The binder covers a patch of strands and loops on a cAMP-binding domain from Alphaproteobacteria, of the kind found in CRP and in regulatory subunits of cAMP-dependent protein kinases. All structures and outcomes here are unverified predictions from a model, not measurements.

Target: MSVADFAALEPRLVRVELARSQALIFPGQPIGHCWFLEEGIASMVITSSEGHETEAAIIGREGMVDAATILGVDASPIRSVIQIPGYGYRLPAPVLSSRLEASADLRSMLNRYVYGLLEQTANTALANASFTVEERLCRWLLMCSDRVDGAEICLTHELLSVMLNVRRAGVTHAVNSLEAAGMVKTRRGAILITDRPAVMRRIHGSYVPLSSADPFPGPLQAK

Starting binder, 86 residues: MKELFEKLKELLDEQAKKHPDKGFKKQRKKLLKLARKLEKNDDDDDDDENDEIEDEFFELISEMAYIYGNEELWELFQKIIKEMKK

This is the structural model for those sequences.
Amino acid sequence: MSVADFAALEPRLVRVELARSQALIFPGQPIGHCWFLEEGIASMVITSSEGHETEAAIIGREGMVDAATILGVDASPIRSVIQIPGYGYRLPAPVLSSRLEASADLRSMLNRYVYGLLEQTANTALANASFTVEERLCRWLLMCSDRVDGAEICLTHELLSVMLNVRRAGVTHAVNSLEAAGMVKTRRGAILITDRPAVMRRIHGSYVPLSSADPFPGPLQAK
Amino acid sequence: MKELFEKLKELLDEQAKKHPDKGFKKQRKKLLKLARKLEKNDDDDDDDENDEIEDEFFELISEMAYIYGNEELWELFQKIIKEMKK
């Protein structure tokens, strides 16, 4: 974002800690704040009328919660929750909305982010239709790996069950298969990618890495 | 950590006077029960049961801070996160 846009937002940014399972967006409730993550991952989760949950998208330092505010929507039917803890900055939603009205550059930048989120969601839909559980796990691990700085991805098999929409036993089997192949290493509450090229080959290179040669910078970073 | 959970109880007791409905009282009771479990299991063990209790605690306290618009609860929540990250 431009120097002028940052100067307008910076006085209203509040640094916050982000805990696993902390909710940021509640379905049907007015959206009062948006969040810019510096560390950690938020998950956009959809729930069926029967209570089945699945992850539609993940958001890390490259984006913000929630795209609804960028698009002028006051409430979202999609729950946003912290999956990997970290920290970031909280901003009152009206402050962002006012700046978007005043700045074509900020609108353009954030609209490109919203389209990128649509692309992630479209690719998740393709993976859900065409990939095995193991392949979806590989794709998800790569997506998380690109959004965190550490080697470990902090999560549990229960959370993976929700994110991949499979029973916990299916998650455990997939994780064990990857570990037996030397592609990951497990610890209590964490998975470590130990052979990223092998994980990439498992999904036939179909994941486009977030950290390409010209990555999209985070919303709070200049240019 | 014991001091932060005692402050949590005091804050929720004060807020119960503003929210006499059964919904708040049920959430308060559940949140305080989770806090007591976290206090009793406050060791360096990475037990899966402790992780589930933490997740449920953070989910509920964030929901309560959001729904009731309580900035004091939000600030206490932030202090609790910082203490648990140590």

The binder's third helix lies along the target loop running from Ala19 to Pro30, while its fourth meets the target's strand residues Val16, Glu17 and Arg90. Each mutant is compared with the template, the best design so far.

## Mutant 1

If methionine in place of Asp47, proline in place of Glu52 and aspartate in place of Glu59 are engineered into this binder, the target is predicted to find it a much looser partner. Met47 only grazes target Arg20, Cys154 and Gly189, and Asp59 remains marginal. Pro52 removes a negative charge near target Glu158, but proline lacks a backbone NH and may disrupt the third helix.

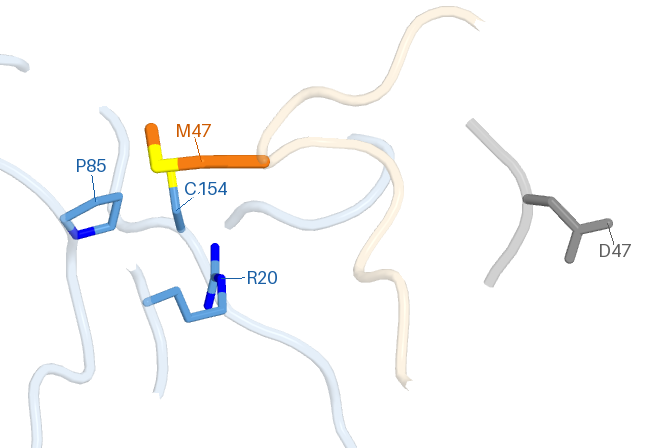
Methionine in place of Asp47 near target Arg20, Pro85 and Cys154, with the old binder overlaid on the new pose (old side chain gray, new orange, target blue). Here and below, any dashes link polar atoms that lie close in one sampled model; the description keeps to bonds found in a majority of the models.

## Mutant 2

Here's the takeaway for histidine in place of Glu52 and valine in place of Ile81: predicted binding improves. His52 has no lasting target contact, but the like-charge pairing with Glu158 is gone. Val81, on the fourth helix, rests against target Glu17 and Ala19 as isoleucine did. Reduced repulsion is a plausible cause, though neither change is tested alone. This becomes the template.

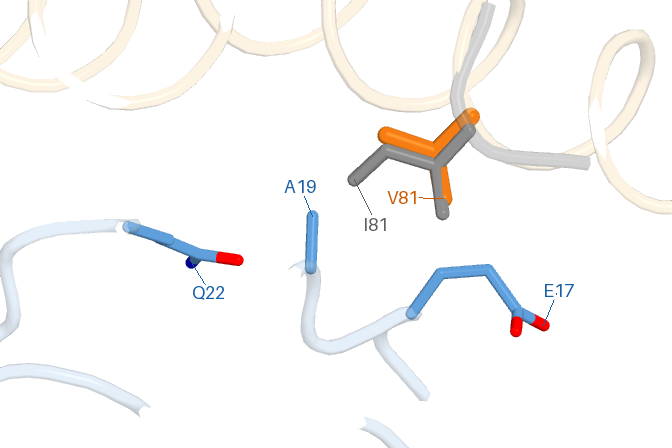
Valine in place of Ile81, with target Glu17, Ala19 and Gln22.

## Mutant 3

Modelled binding to the target, given serine in place of Asp51 and isoleucine in place of Gln78, drops sharply. The model cannot place the binder reliably. In the template, Asp51 merely brushes target Arg20, whereas Gln78 lies against Val16 and Glu17 and hydrogen-bonds to the Glu17 backbone, making it the likelier loss.

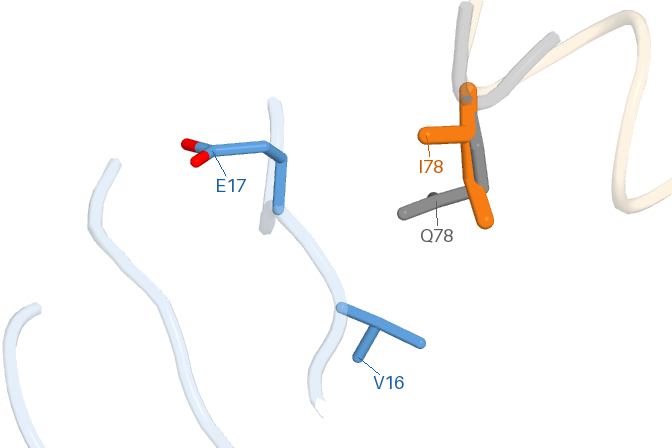
Isoleucine in place of Gln78, with target Val16 and Glu17.

## Mutant 4

With tryptophan in place of Gln78, the target is expected to find the binder a far looser partner. No convincing complex emerges. The rigid indole probably cannot fit against the target strand and reproduce the flexible glutamine's hydrogen bond.

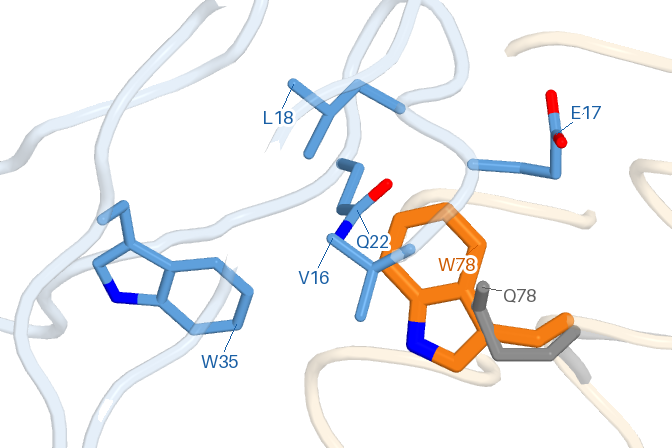
Tryptophan in place of Gln78, overlaid on the earlier pose, with target Val16, Glu17, Leu18, Gln22 and Trp35.

## Mutant 5

The takeaway for arginine in place of Glu59, tyrosine in place of Ser62 and lysine in place of Glu63: computed binding deteriorates badly. The binder's position becomes uncertain. Ser62 normally sits against target Gln22 and hydrogen-bonds to the Ala23 backbone, so tyrosine may be too large there. The charge reversals beside target Ser21 and Phe26 could also contribute.

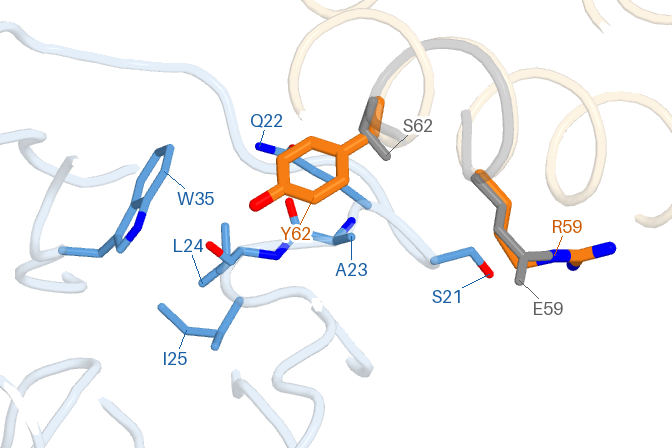
Tyrosine in place of Ser62 and arginine in place of Glu59, overlaid on the earlier pose, with target Ser21 through Ile25 and Trp35.

## Mutant 6

Predicted binding, given tryptophan in place of Phe77, arginine in place of Gln78 and histidine in place of Val81, falls steeply. There is no dependable docking to inspect. The original residues cover target Val16, Glu17, Ala19 and Gln22, and enlarging them together may crowd that surface, despite arginine's potential attraction to Glu17.

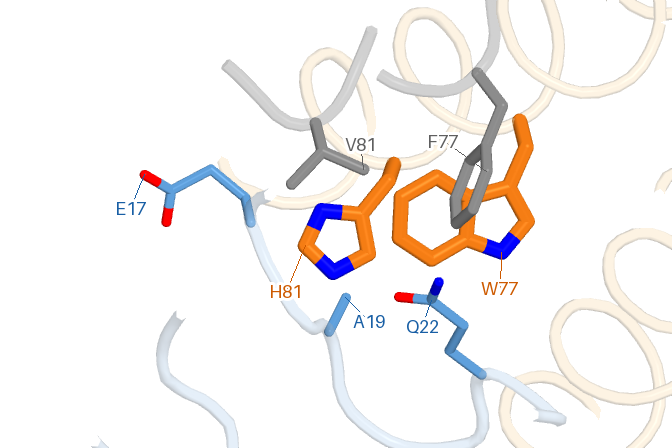
Tryptophan in place of Phe77 and histidine in place of Val81, with target Glu17, Ala19 and Gln22.

## Mutant 7

If isoleucine in place of Gln78 is introduced alone, the target is predicted to find the binder a much looser partner. Again the model finds no trustworthy arrangement, so this change suffices without mutant 3's serine. Isoleucine could offer nonpolar contact to target Val16, but its side chain cannot hydrogen-bond to the Glu17 backbone.

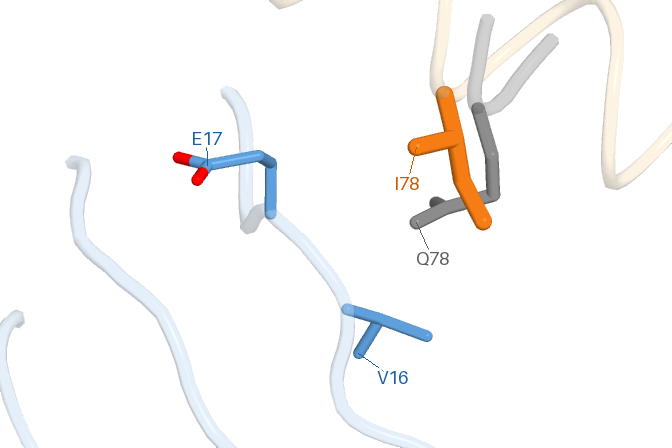
Isoleucine in place of Gln78, beside target Val16 and Glu17.

## Mutant 8

Here's the takeaway for glutamate in place of Val81: expected binding deteriorates severely. The binding mode is left unresolved. A carboxylate where valine met target Glu17 and Ala19 would likely repel the former and be poorly solvated against the latter.

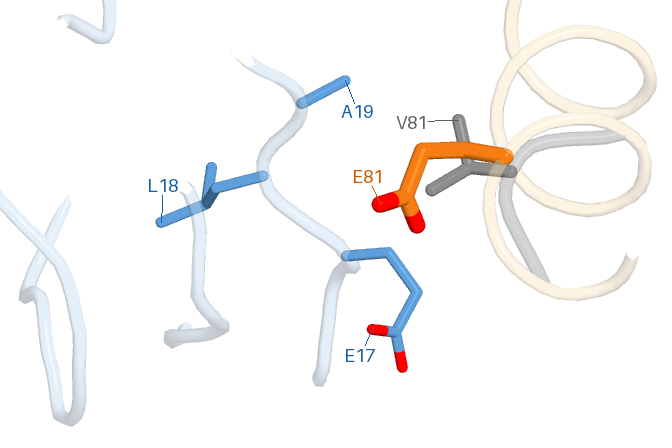
Glutamate in place of Val81, overlaid on the earlier pose, with target Glu17, Leu18 and Ala19.

## Mutant 9

Modelled binding, given histidine in place of Tyr66 and arginine in place of Lys85, stays about level. His66 keeps tyrosine's contact with target Phe26 and hydrogen-bonds to Gln29 instead of the Pro30 backbone. Arg85 preserves lysine's salt bridge with Glu17 and hydrogen bond to the Gly86 backbone, and also reaches the Leu18 backbone. Binder Asp51 pairs with target Arg20. The extra contacts bring no clear gain, and the template stands.

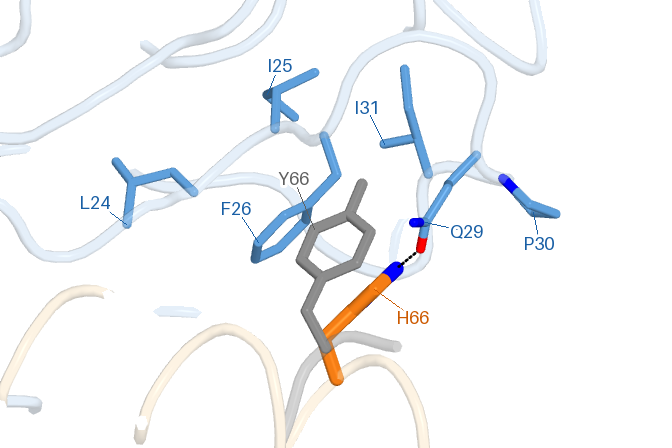
Histidine in place of Tyr66, with target Leu24, Ile25, Phe26, Gln29, Pro30 and Ile31.

## Mutant 10

With tyrosine in place of Glu59, valine in place of Ser62 and phenylalanine in place of Tyr66, the target is expected to find the binder a far looser partner. The complex cannot be modelled with assurance. The hydroxyls at 62 and 66 both disappear, presumably with their hydrogen bonds to the target's Ala23 and Pro30 backbones. Since mutant 9 manages without Tyr66, suspicion falls more on branched Val62 or bulky Tyr59.

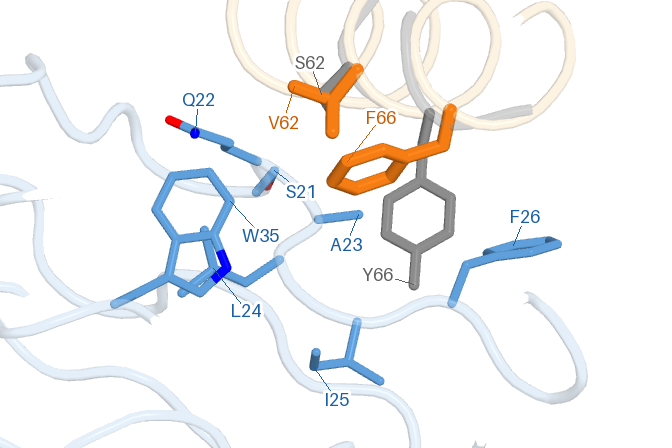
Phenylalanine in place of Tyr66 and valine in place of Ser62, overlaid on the earlier pose, with target Ser21 through Phe26 and Trp35.

## Mutant 11

The takeaway for glutamate in place of Asp48 and glutamate in place of Phe77: computed binding deteriorates. Position 48 still only skims target Arg188. Glu77 retains contact with Gln22 but loses Ala19, suggesting that the nonpolar ring matters. A new contact between binder Ser62 and target Ala23 does not compensate.

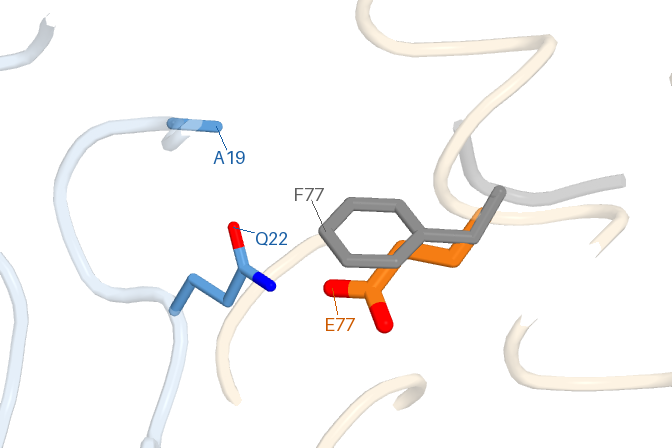
Glutamate in place of Phe77, with target Ala19 and Gln22.

## Mutant 12

Predicted binding, given glycine in place of Asp48, leucine in place of Phe77 and arginine in place of Lys85, drops. Gly48 loses the faint contact with target Arg188 and may loosen the helix. Arg85 forms salt bridges with Glu17 and Glu39 and touches Gly86 without hydrogen-bonding to it. Leu77, like Glu77, keeps Gln22 but misses Ala19, hinting that hydrophobicity without phenylalanine's reach is insufficient.

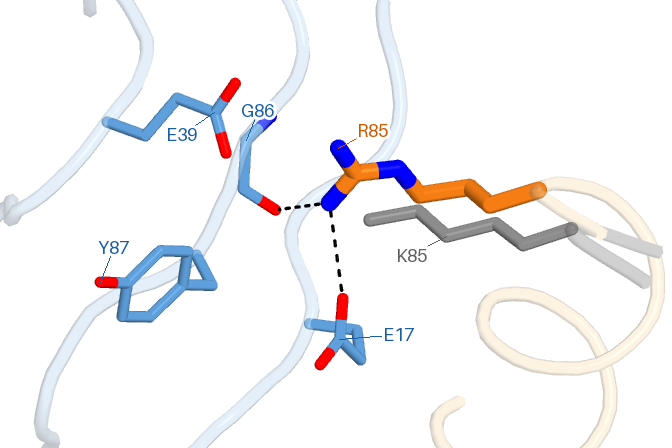
Arginine in place of Lys85, with target Glu17, Glu39, Gly86 and Tyr87.

## Mutant 13

If tryptophan in place of Phe58, alanine in place of Glu59 and methionine in place of Ile67 are engineered in, the target is predicted to find the binder a tighter partner. Trp58 keeps a ring on target Ala19, Ala59 settles against Ser21, which glutamate only brushed, and Met67 just reaches Gln29. Binder Asp51 gains a salt bridge and Asp55 closer packing with target Arg20, while Ser62 loses its packing against Gln22. The third helix may seat better, though the credit cannot be divided. All three changes enter the template.

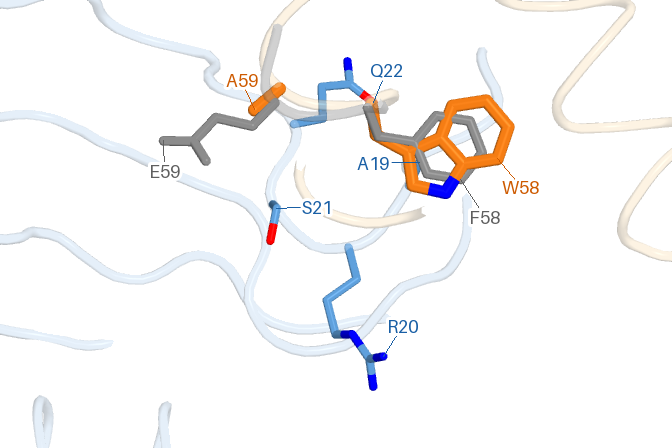
Tryptophan in place of Phe58 and alanine in place of Glu59, with target Ala19 through Gln22.

## Mutant 14

Here's the takeaway for leucine in place of Tyr66: modelled binding improves. Tyrosine lay against target Phe26 and Gln29 and hydrogen-bonded to the Pro30 backbone; leucine instead nestles against Ala23 and Leu24. Binder Ser62 and Trp74 gain contact with target Gln22, while the Asp51 bridge to Arg20 and the Asp55 contact with Ser21 lapse. Compact nonpolar packing apparently outweighs the lost hydrogen bond. This becomes the template.

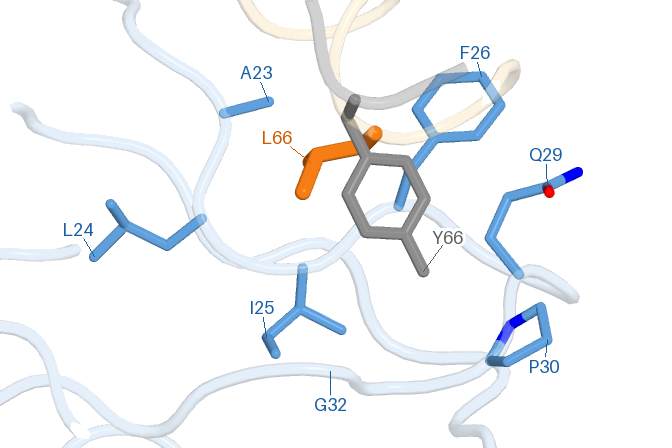
Leucine in place of Tyr66, with target Ala23 through Phe26, Gln29, Pro30 and Gly32.

## Mutant 15

Expected binding, given histidine in place of Leu66 and glutamate in place of Phe77, drops sharply. His66 leaves target Ala23 and Leu24 for Phe26, and Glu77 hydrogen-bonds to Gln22 but abandons Ala19. Binder Glu71 loses its salt bridge with target Arg90, and Trp74 pulls away from Val16 and Gln22. Modest gains at Ser21 and Ala23 seem unable to offset the weakened fourth helix.

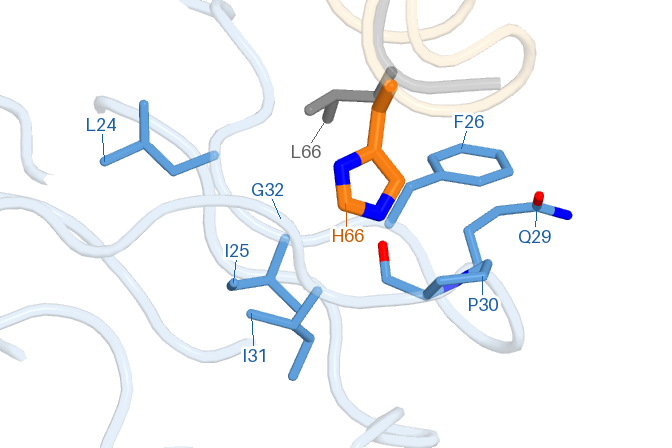
Histidine in place of Leu66, with target Leu24 through Phe26 and Gln29 through Gly32.

## What this target wants

Mutant 14 is the best design overall, with a confidently modelled interface and far better predicted binding than the start. It carries His52, Trp58, Ala59, Leu66, Met67 and Val81.

Final binder: MKELFEKLKELLDEQAKKHPDKGFKKQRKKLLKLARKLEKNDDDDDDDENDHIEDEFWALISEMALMYGNEELWELFQKIVKEMKK

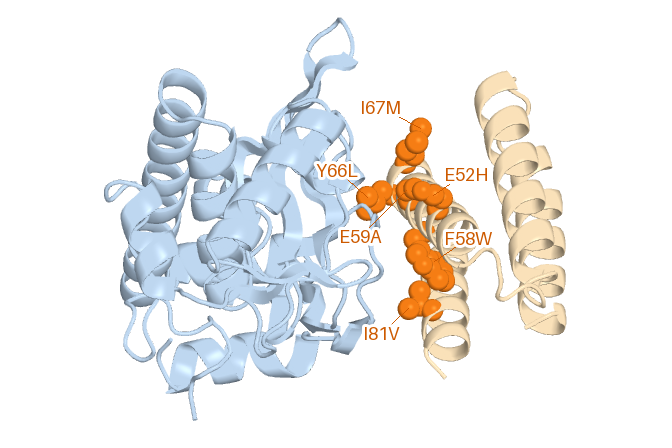
The final complex, target pale blue and binder pale orange, with side chains that differ from the start as orange spheres.

On the binder's fourth helix, the predictions favor glutamine at 78 for the target's Glu17 backbone, phenylalanine at 77 and a compact nonpolar residue at 81 over Ala19, and a positive charge at 85 beside Glu17. On the third, they favor leucine at 66 against Ala23 and Leu24 and, less certainly because these changed in groups, an aromatic at 58, alanine at 59, serine at 62, methionine at 67 and a neutral residue at 52.

Binder Trp74, against target Val16, Gln22, Trp35 and Arg90, and the salt bridges from Asp55 to Arg20 and Glu71 to Arg90 also carry the modelled interface, though they are never varied. The predictions argue against replacing Gln78, putting acids at 77 or 81, enlarging Ser62 or placing proline in the third helix.